# Side-chain chemistry of a minibinder interface with a DUF503 protein

The target is a DUF503 domain-containing protein from Clostridia, and the sequence used here may represent a single domain. Its binding site is built mainly from β-strands, bordered by a helix and by loops.

Target sequence: MLIGSVAIKIFIPASASLKDKRRVVKSLITRLKNKFNVSVAEIDSLEEWQVSEIGIALVGNGTQILNKQISQVINFIEKEAEFQLIDIKTEIL

Starting minibinder, 84 residues: MLEQAKEVAEKIKEKFGDVKARAEQEGDRIFLIVESKSGESRAELEIHKWANNSISMYAIVNINGKRYIVVYAKKGEIWIQEYR

Here is the predicted structure of the unmutated complex.
């Protein structure tokens, strides 16, 4: 059993409140879960208005397939207009 | 990457007008230093190099008693916003 791990940090320039940030994050999490078979949550920066860290986990049995799925997840995130993707860390465990 | 960090420092000076700002490199680590009425703020820039050779950077610094996030975005835009 292999686990694909993706941790992202996003910056939300239009966010003026914690409520604004949480709305953007919730929308992203929901769309990730709808598009991909992933576990996803905000993992840090929970009280920050303009920044969020989001963790994404995928289960697989092959490194090559997992790397392809990770790339597809990242491409989906990079197309979002409401935030800037400012850091990514990926790992296969 | 030091050149982009210097651009961030210049943008800080433009926005505030009454502060000194510079970027310093220590090996692979780059620091943003801001001198304002509230004293010196020194923060390491978190830097990410993307597959298309673009870069992004961010740090949180104190300027005039308030916290600011400074971002050099992947597309080259620079953002400076009060960090809450």
């Amino acid at each position: 059993m292999l686990i694909g791990s993706v941790a992202i940090k996003i910056f939300i320039p239009a966010s003026a409140s914690l409520k604004d940030k949480r709305r953007v994050v919730k929308s992203l999490i929901t769309r990730l879960k709808n598009k991909f078979n992933v576990s996803v949550a905000e993992i840090d920066s929970l009280e920050e208005w303009q920044v969020s860290e989001i963790g994404i986990a995928l289960v697989g049995n092959g490194t090559q397939i997992l790397n392809k799925q990770i790339s597809q997840v990242i491409n989906f995130i990079e197309k979002e207009a409401e935030f800037q993707l400012i850091d990514i860390k990926t790992e296969i465990l | 990457m030091l050149e982009q960090a210097k651009e961030v420092a210049e943008k800080i000076k433009e926005k505030f007008g009454d502060v000194k700002a510079r970027a310093e490199q220590e090996g692979d680590r780059i620091f943003l230093i801001v001198e304002s009425k509230s004293g010196e703020s020194r923060a390491e820039l978190e830097i990410h190099k993307w597959a298309n050779n673009s870069i992004s950077m961010y740090a949180i610094v104190n300027i005039n008693g308030k916290r600011y996030i400074v971002v050099y975005a992947k597309k080259g835009e620079i953002w400076i916003q009060e960090y809450r």

Every structure and binding outcome described here comes from computation, and none has been measured. Each variant carries replacements chosen by a script and is compared with the current lead, the best design up to that point, from which it is made.

## The binder's sheet and its tail

The first variant is Y58S+Q81Y. Binder Tyr58 lies against target Lys9 and Ile86 and hydrogen-bonds to the lysine, while Gln81 rests on target Phe11 and Pro13 and bonds to the proline backbone. Predicted affinity, set against the starting design, comes out behind. No reliable pose emerges, so the loss cannot be traced to either replacement.

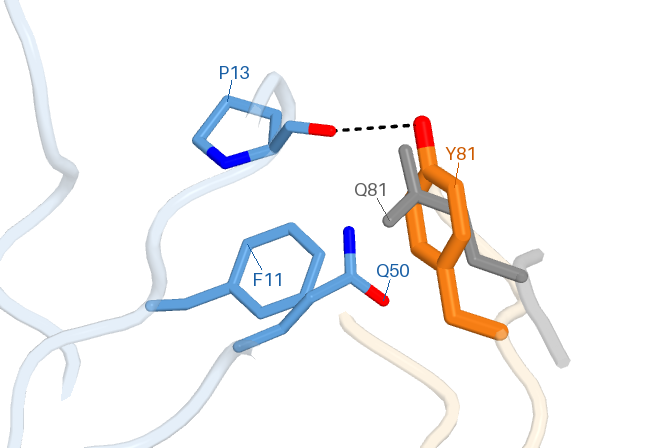
Q81Y beside target Phe11, Pro13 and Gln50, with the old side chain in gray, the new one in orange and target residues in blue. Only one of the repeated predictions is pictured each time, with dashes for its possible hydrogen bonds; only those that persist from model to model count as bonds in the text.

H48R+Y58Q+Y83F alters Tyr58 together with His48, which bonds to target Asp87 and touches Ile88, and Tyr83, which bonds to target Glu48 and also touches Val51. The combination disfavors modelled binding, and the binder's placement is uncertain. Loss of the ring at 58 or the hydroxyl at 83 could contribute.

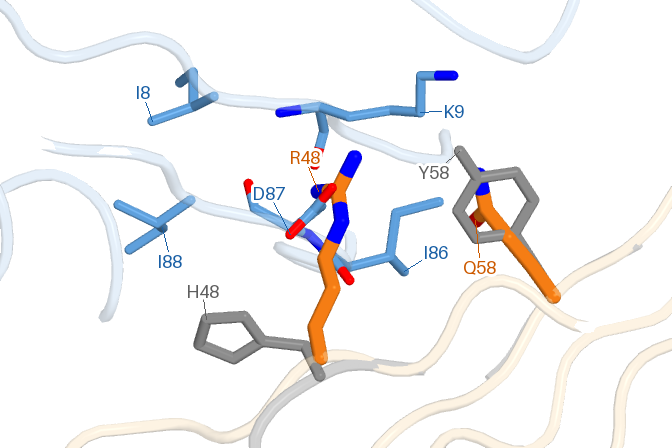
H48R and Y58Q laid onto the earlier pose, near target Lys9, Ile86, Asp87 and Ile88.

I69V removes one carbon from a side chain resting on target Phe11. With this replacement, predicted affinity falls. There is no dependable structure to inspect, but the result suggests that packing around the phenylalanine needs the reach of isoleucine.

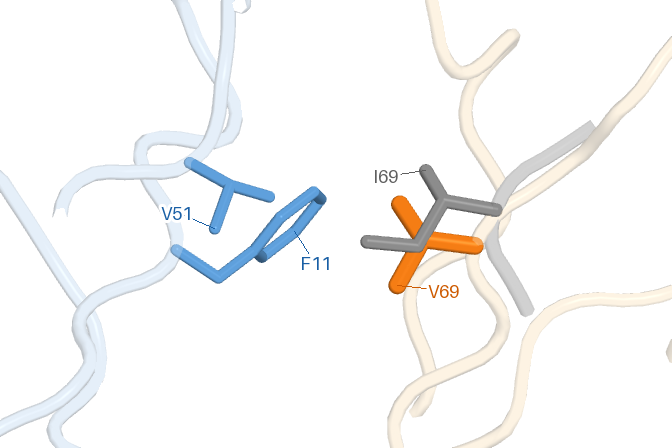
I69V with target Phe11 and Val51.

W50V+V71I shrinks Trp50, which covers target Leu85 and Ile88, and enlarges Val71, another neighbor of target Phe11. The affinity prediction points downward. The complex is poorly defined, leaving lost surface and added crowding as possible causes.

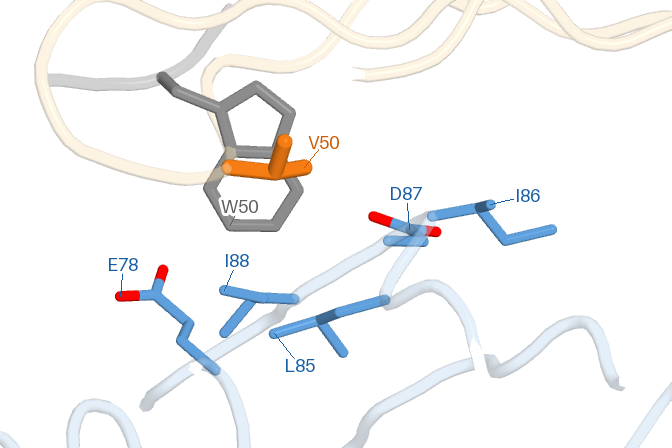
W50V with target Glu78 and Leu85 through Ile88.

K74E reverses the charge of a lysine that forms a salt bridge with target Glu78. According to the model, it likely diminishes binding. Although no pose can be trusted, repulsion between the two carboxylates is a reasonable inference.

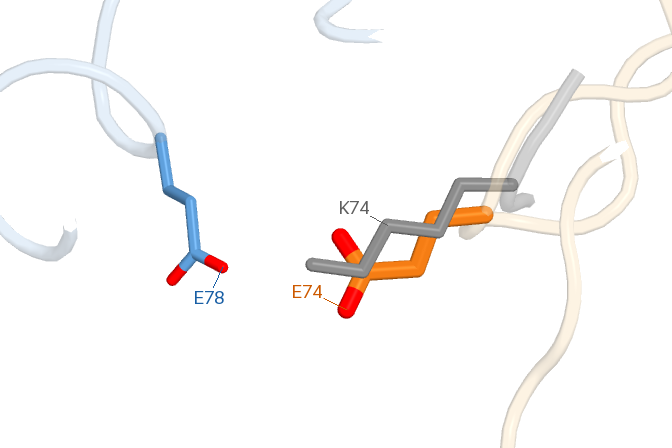
K74E with target Glu78.

W50F+K74R+R84Q changes Trp50 and Lys74, the partners of target Leu85, Ile88 and Glu78, and the terminal Arg84, which leans on target Trp49 and bonds through its backbone to Trp49 and Gln50. Computed affinity trails that of the current lead, still the starting design. Without a credible pose, the cause remains open.

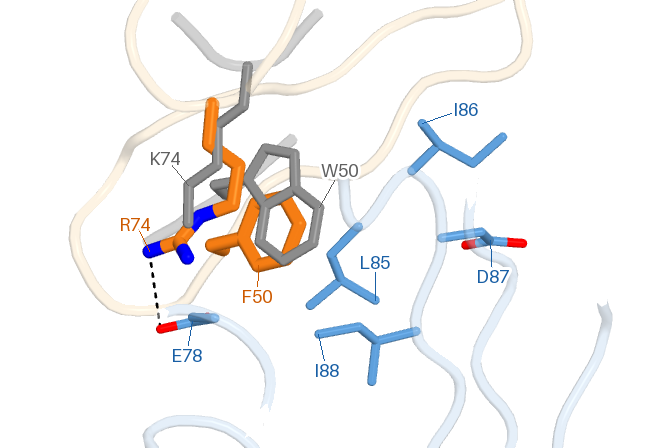
W50F and K74R with target Glu78 and Leu85 through Ile88.

R84H changes only that terminal residue beside target Trp49 and Gln50. It favors predicted binding and becomes the current lead. Histidine keeps the same backbone bonds and still meets Trp49. Its flat ring may suit the indole better than a flexible arginine does, though the contacts themselves do not explain the gain.

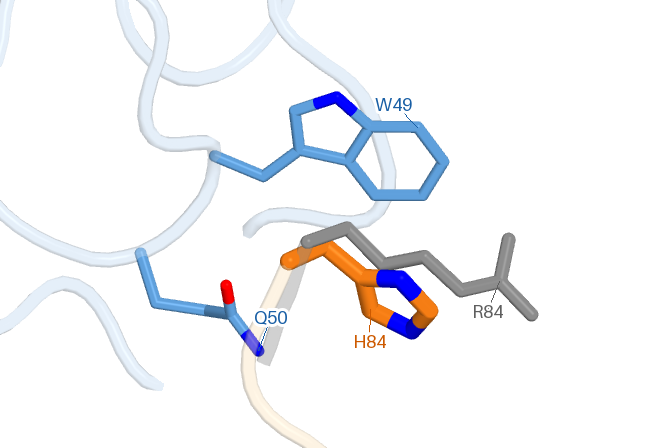
R84H with target Trp49 and Gln50.

## The target's Leu85–Ile88 strand and the interface rim

H48R+N52D+K74R involves His48, which in this lead only touches target Ile88, Asn52, which has no persistent partner, and Lys74, paired with target Glu78. Predicted affinity rises, and all three replacements are carried forward. Arg48 forms a salt bridge with target Asp87 and bonds to the Ile88 backbone, Arg74 retains the bridge to Glu78, and Asp52 remains unengaged. The new arginine contacts at 48 offer a plausible explanation, although this variant does not isolate them.

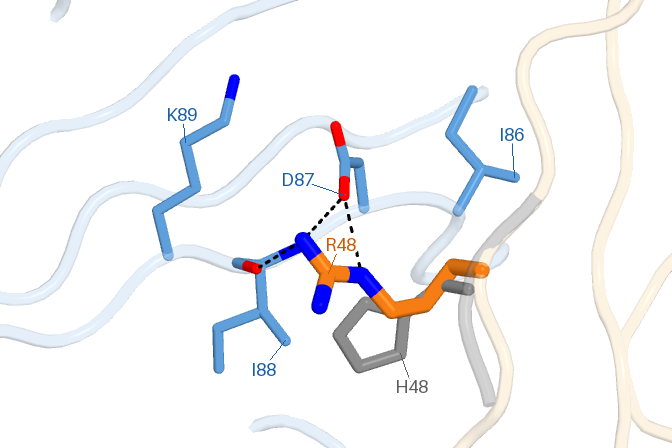
H48R with target Ile86, Asp87, Ile88 and Lys89.

V61I+Y72R affects two strand residues that make no lasting contact with the target. The affinity estimate moves up, making this the current lead. Neither new side chain engages the target, so the interface offers no explanation.

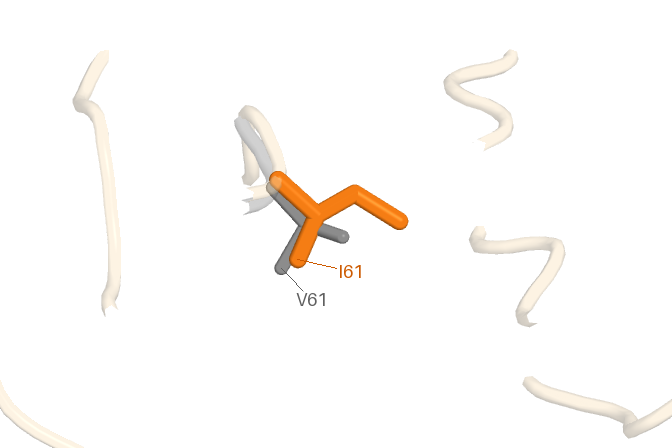
V61I, with no target residue near enough to be drawn.

V19I+W50L pairs a loop valine lacking target contacts with Trp50, which now spans target Leu85 through Ile88. The model indicates that binding likely weakens. Leu50 reaches only Ile88, and binder Arg48 loses its hold on that residue. Binder Asp52 approaches the like-charged target Glu78, while Arg74 gains a bond to the Glu78 backbone. Disturbance around Arg48 may matter as much as the smaller side chain.

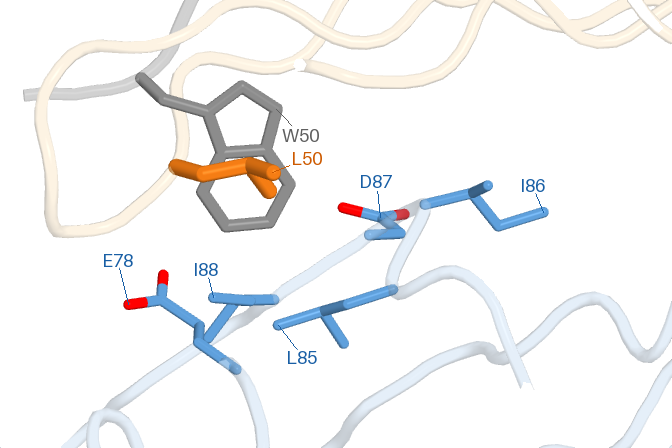
W50L with target Glu78 and Leu85 through Ile88.

E46K+S56A replaces Glu46, initially near target Asp87 but now without a regular partner, and Ser56, which only grazes target Ile86. Predicted affinity comes out ahead, and both replacements are kept. Ala56 settles against Ile86, Lys46 finds no stable contact, and binder Trp50 leaves Asp87. A methyl group may suit the isoleucine better than a hydroxyl does, and the charge reversal may help at a distance.

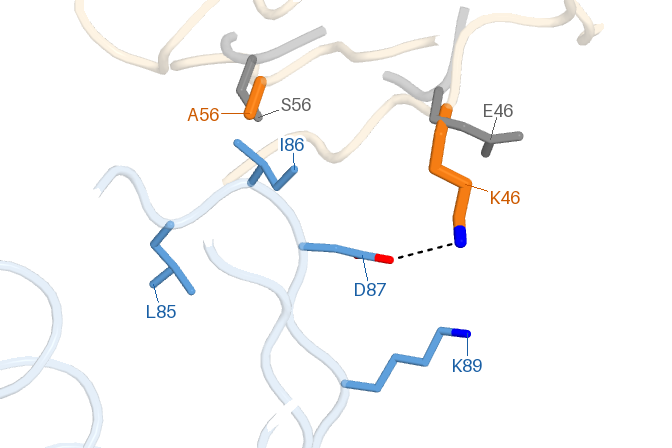
S56A and E46K with target Leu85, Ile86, Asp87 and Lys89.

W50L+S54T again replaces Trp50, here lying on target Leu85 and Ile88, along with Ser54, which has no consistent contact. The pair favors modelled binding and gives the next current lead. Leu50 now sits on Leu85, and the backbones of binder Ala51 and Asp52 bond to target Glu78, despite the aspartate's nearby charge. Binder Tyr58 loses its bond to target Lys9, and Arg74 its salt bridge. A smaller residue may let the loop close on Glu78, but the opposite outcomes of the two W50L variants suggest that this depends on the surrounding sequence.

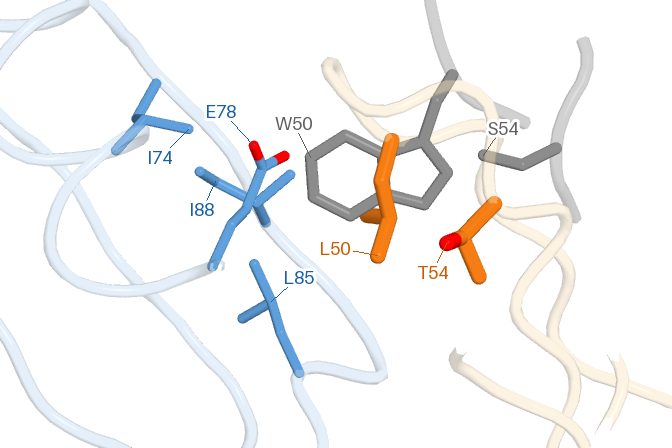
W50L and S54T with target Ile74, Glu78, Leu85 and Ile88.

## The central packing surface and flanking loops

L50I+Y83E changes the leucine on target Leu85 and the tyrosine against target Glu48 and Val51. Predicted affinity falls sharply. Ile50 touches target Glu78 and Leu85 through Ile88, and contacts appear elsewhere, but the bonds from binder Arg48 to Ile88 and from Asp52 to Glu78 disappear. Binder Glu83 faces the like-charged Glu48. Repulsion and the lost bonds probably outweigh the broader packing.

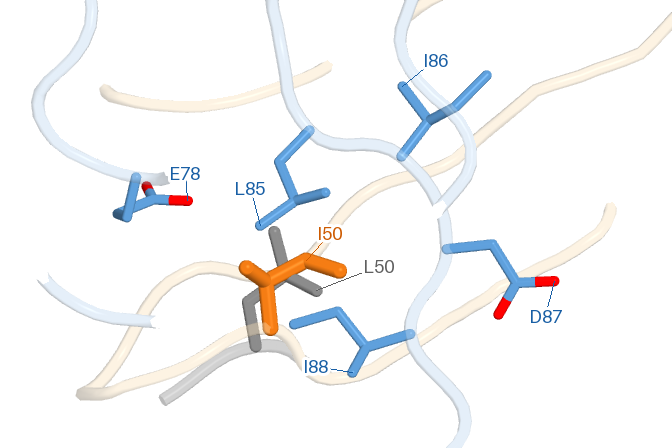
L50I with target Glu78 and Leu85 through Ile88.

Y58P+V71I+H84Q alters the residues resting on target Lys9 and Ile86, on Phe11, and on Trp49, respectively. The affinity prediction drops steeply, with no convincing arrangement of the complex. Proline is a natural suspect because it lacks the backbone NH used in strand pairing, but its effect is not separated from the others.

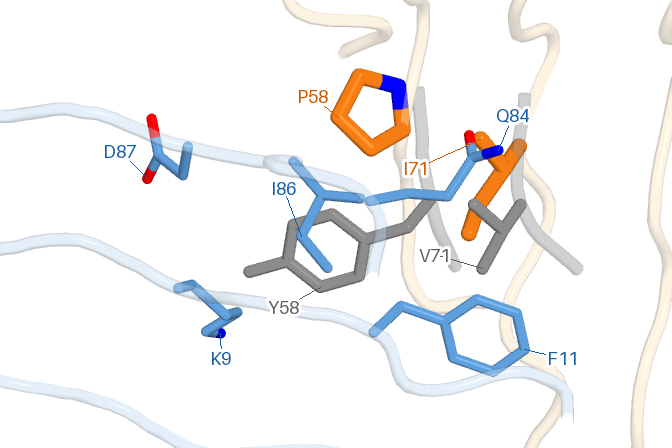
V71I and Y58P with target Lys9, Phe11, Gln84, Ile86 and Asp87.

L50Q+Y58H puts more polar groups where Leu50 meets target Leu85 and Tyr58 meets target Lys9 and Ile86. In the model, this likely diminishes binding by a wide margin. Binder Gln50 bonds to target Glu78, while the loop backbone's bonds to that glutamate vanish. His58 keeps both packing partners and bonds to Lys9. The new hydrogen bonds apparently fail to compensate for lost nonpolar surface and loop contacts.

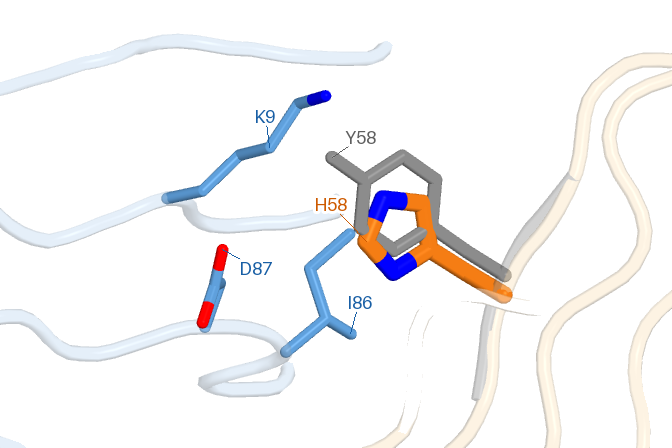
Y58H with target Lys9, Ile86 and Asp87.

R48V removes the arginine that pairs with target Asp87 and both touches and bonds to Ile88. Computed affinity comes out far behind the current lead, and the binder has no well-defined position. This single replacement supports the inference that length and polar reach matter here, since valine offers neither.

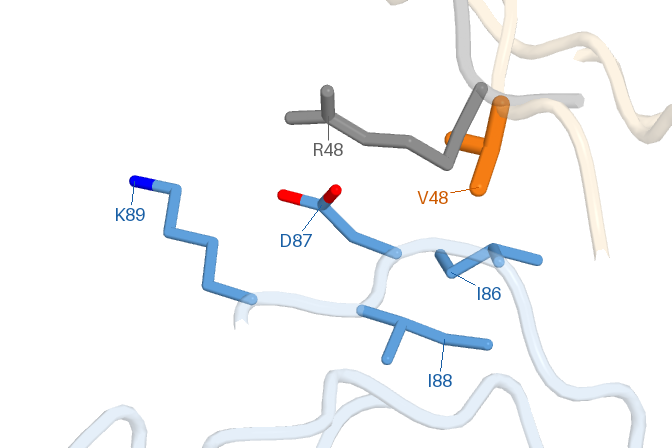
R48V with target Ile86 through Lys89.

A56W greatly enlarges the residue facing target Ile86. It strongly disfavors predicted binding. The tryptophan contacts target Leu85 through Ile88 and bonds to the Ile86 backbone, but the pose shifts. Despite other new contacts, binder Arg48 loses its bond to Ile88, Leu50 leaves Leu85, and Ala51 releases target Glu78. The indole seems too large for the existing fit.

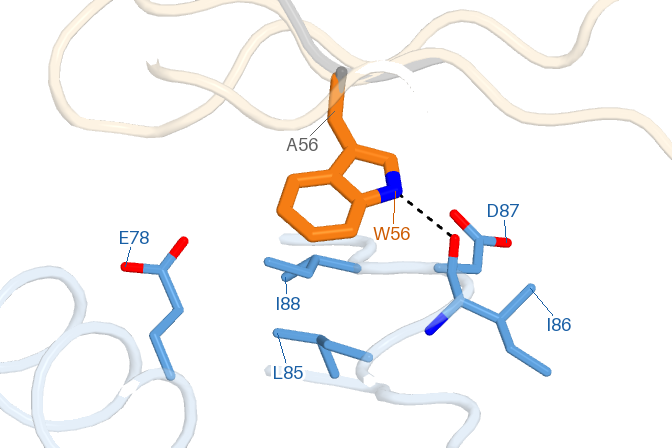
A56W, with the old binder laid onto the new pose, beside target Glu78 and Leu85 through Ile88.

A51N+E82T changes two residues whose backbones bond to the target, Ala51 to Glu78 and Glu82 to Gln50. Expected affinity falls a long way. Thr82 preserves its bond, whereas binder Asn51 and Asp52 no longer bond to Glu78 and Leu50 parts from target Leu85. This suggests a disturbed loop, without excluding a cost from threonine.

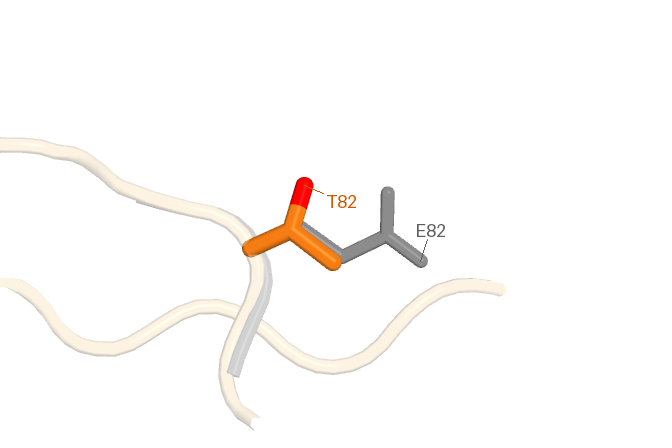
E82T, with no target residue close enough to appear.

R48M+Y58F+W79Q replaces the arginine at target Asp87 and Ile88, the tyrosine at target Lys9 and Ile86, and Trp79, which covers target Phe11, Pro13 and Gln84. The affinity estimate is much lower, and no trustworthy pose results. Removing both a salt-bridging charge and a broad aromatic surface plausibly accounts for the loss, though their shares are unknown.

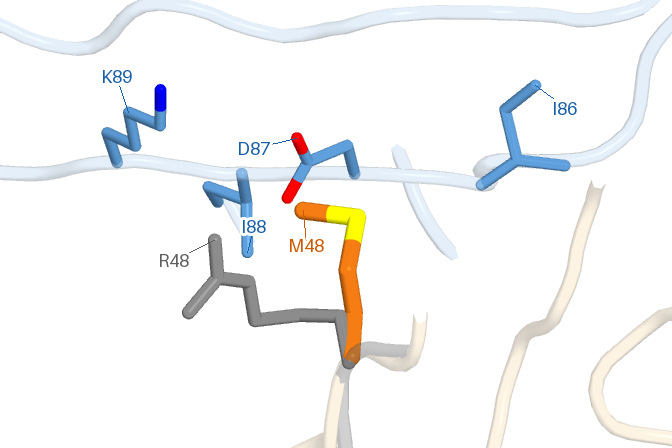
R48M laid onto the earlier pose, beside target Ile86 through Lys89.

## The interface as a whole

The best design is the lead established by W50L+S54T, which differs from the start by E46K+H48R+W50L+N52D+S54T+S56A+V61I+Y72R+K74R+R84H. Its predicted binding is far better than that of the starting design, and its interface is modelled with confidence.

Final sequence: MLEQAKEVAEKIKEKFGDVKARAEQEGDRIFLIVESKSGESRAELKIRKLADNTIAMYAIININGKRYIVVRARKGEIWIQEYH

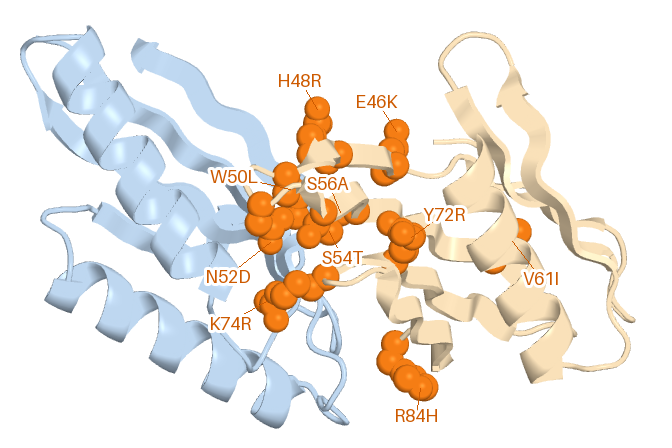
The final complex, with the target in pale blue, the binder in pale orange and side chains that differ from the start as orange spheres.

Along the target's Leu85–Ile88 strand, the predictions favor a long cation at binder position 48 to reach Asp87, a small residue at 56 against Ile86, and tyrosine at 58 across Ile86 and Lys9, although that tyrosine is never replaced alone. Leucine at 50 is favored in a setting where the backbone of binder residues 51 and 52 can bond to target Glu78. Position 74 suits a positive hydrogen-bond donor, with the final arginine reaching the backbones of target Glu78, Glu80 and Phe83.

Around target Phe11, the favored design keeps a nonpolar cluster of Ile69, Val71 and Trp79, with Gln81 bonding to the target's Pro13 backbone. Its tail places Tyr83 against target Glu48 and Val51 and His84 against target Trp49, supported by backbone bonds to Trp49 and Gln50.

Single replacements argue against valine at 48 or 69, tryptophan at 56 and glutamate at 74. Combined replacements add caution about proline within the sheet, an acid at 83 and changes that pull the loop from target Glu78. Extra contacts are no guarantee of better predicted binding when they displace the existing hydrogen bonds.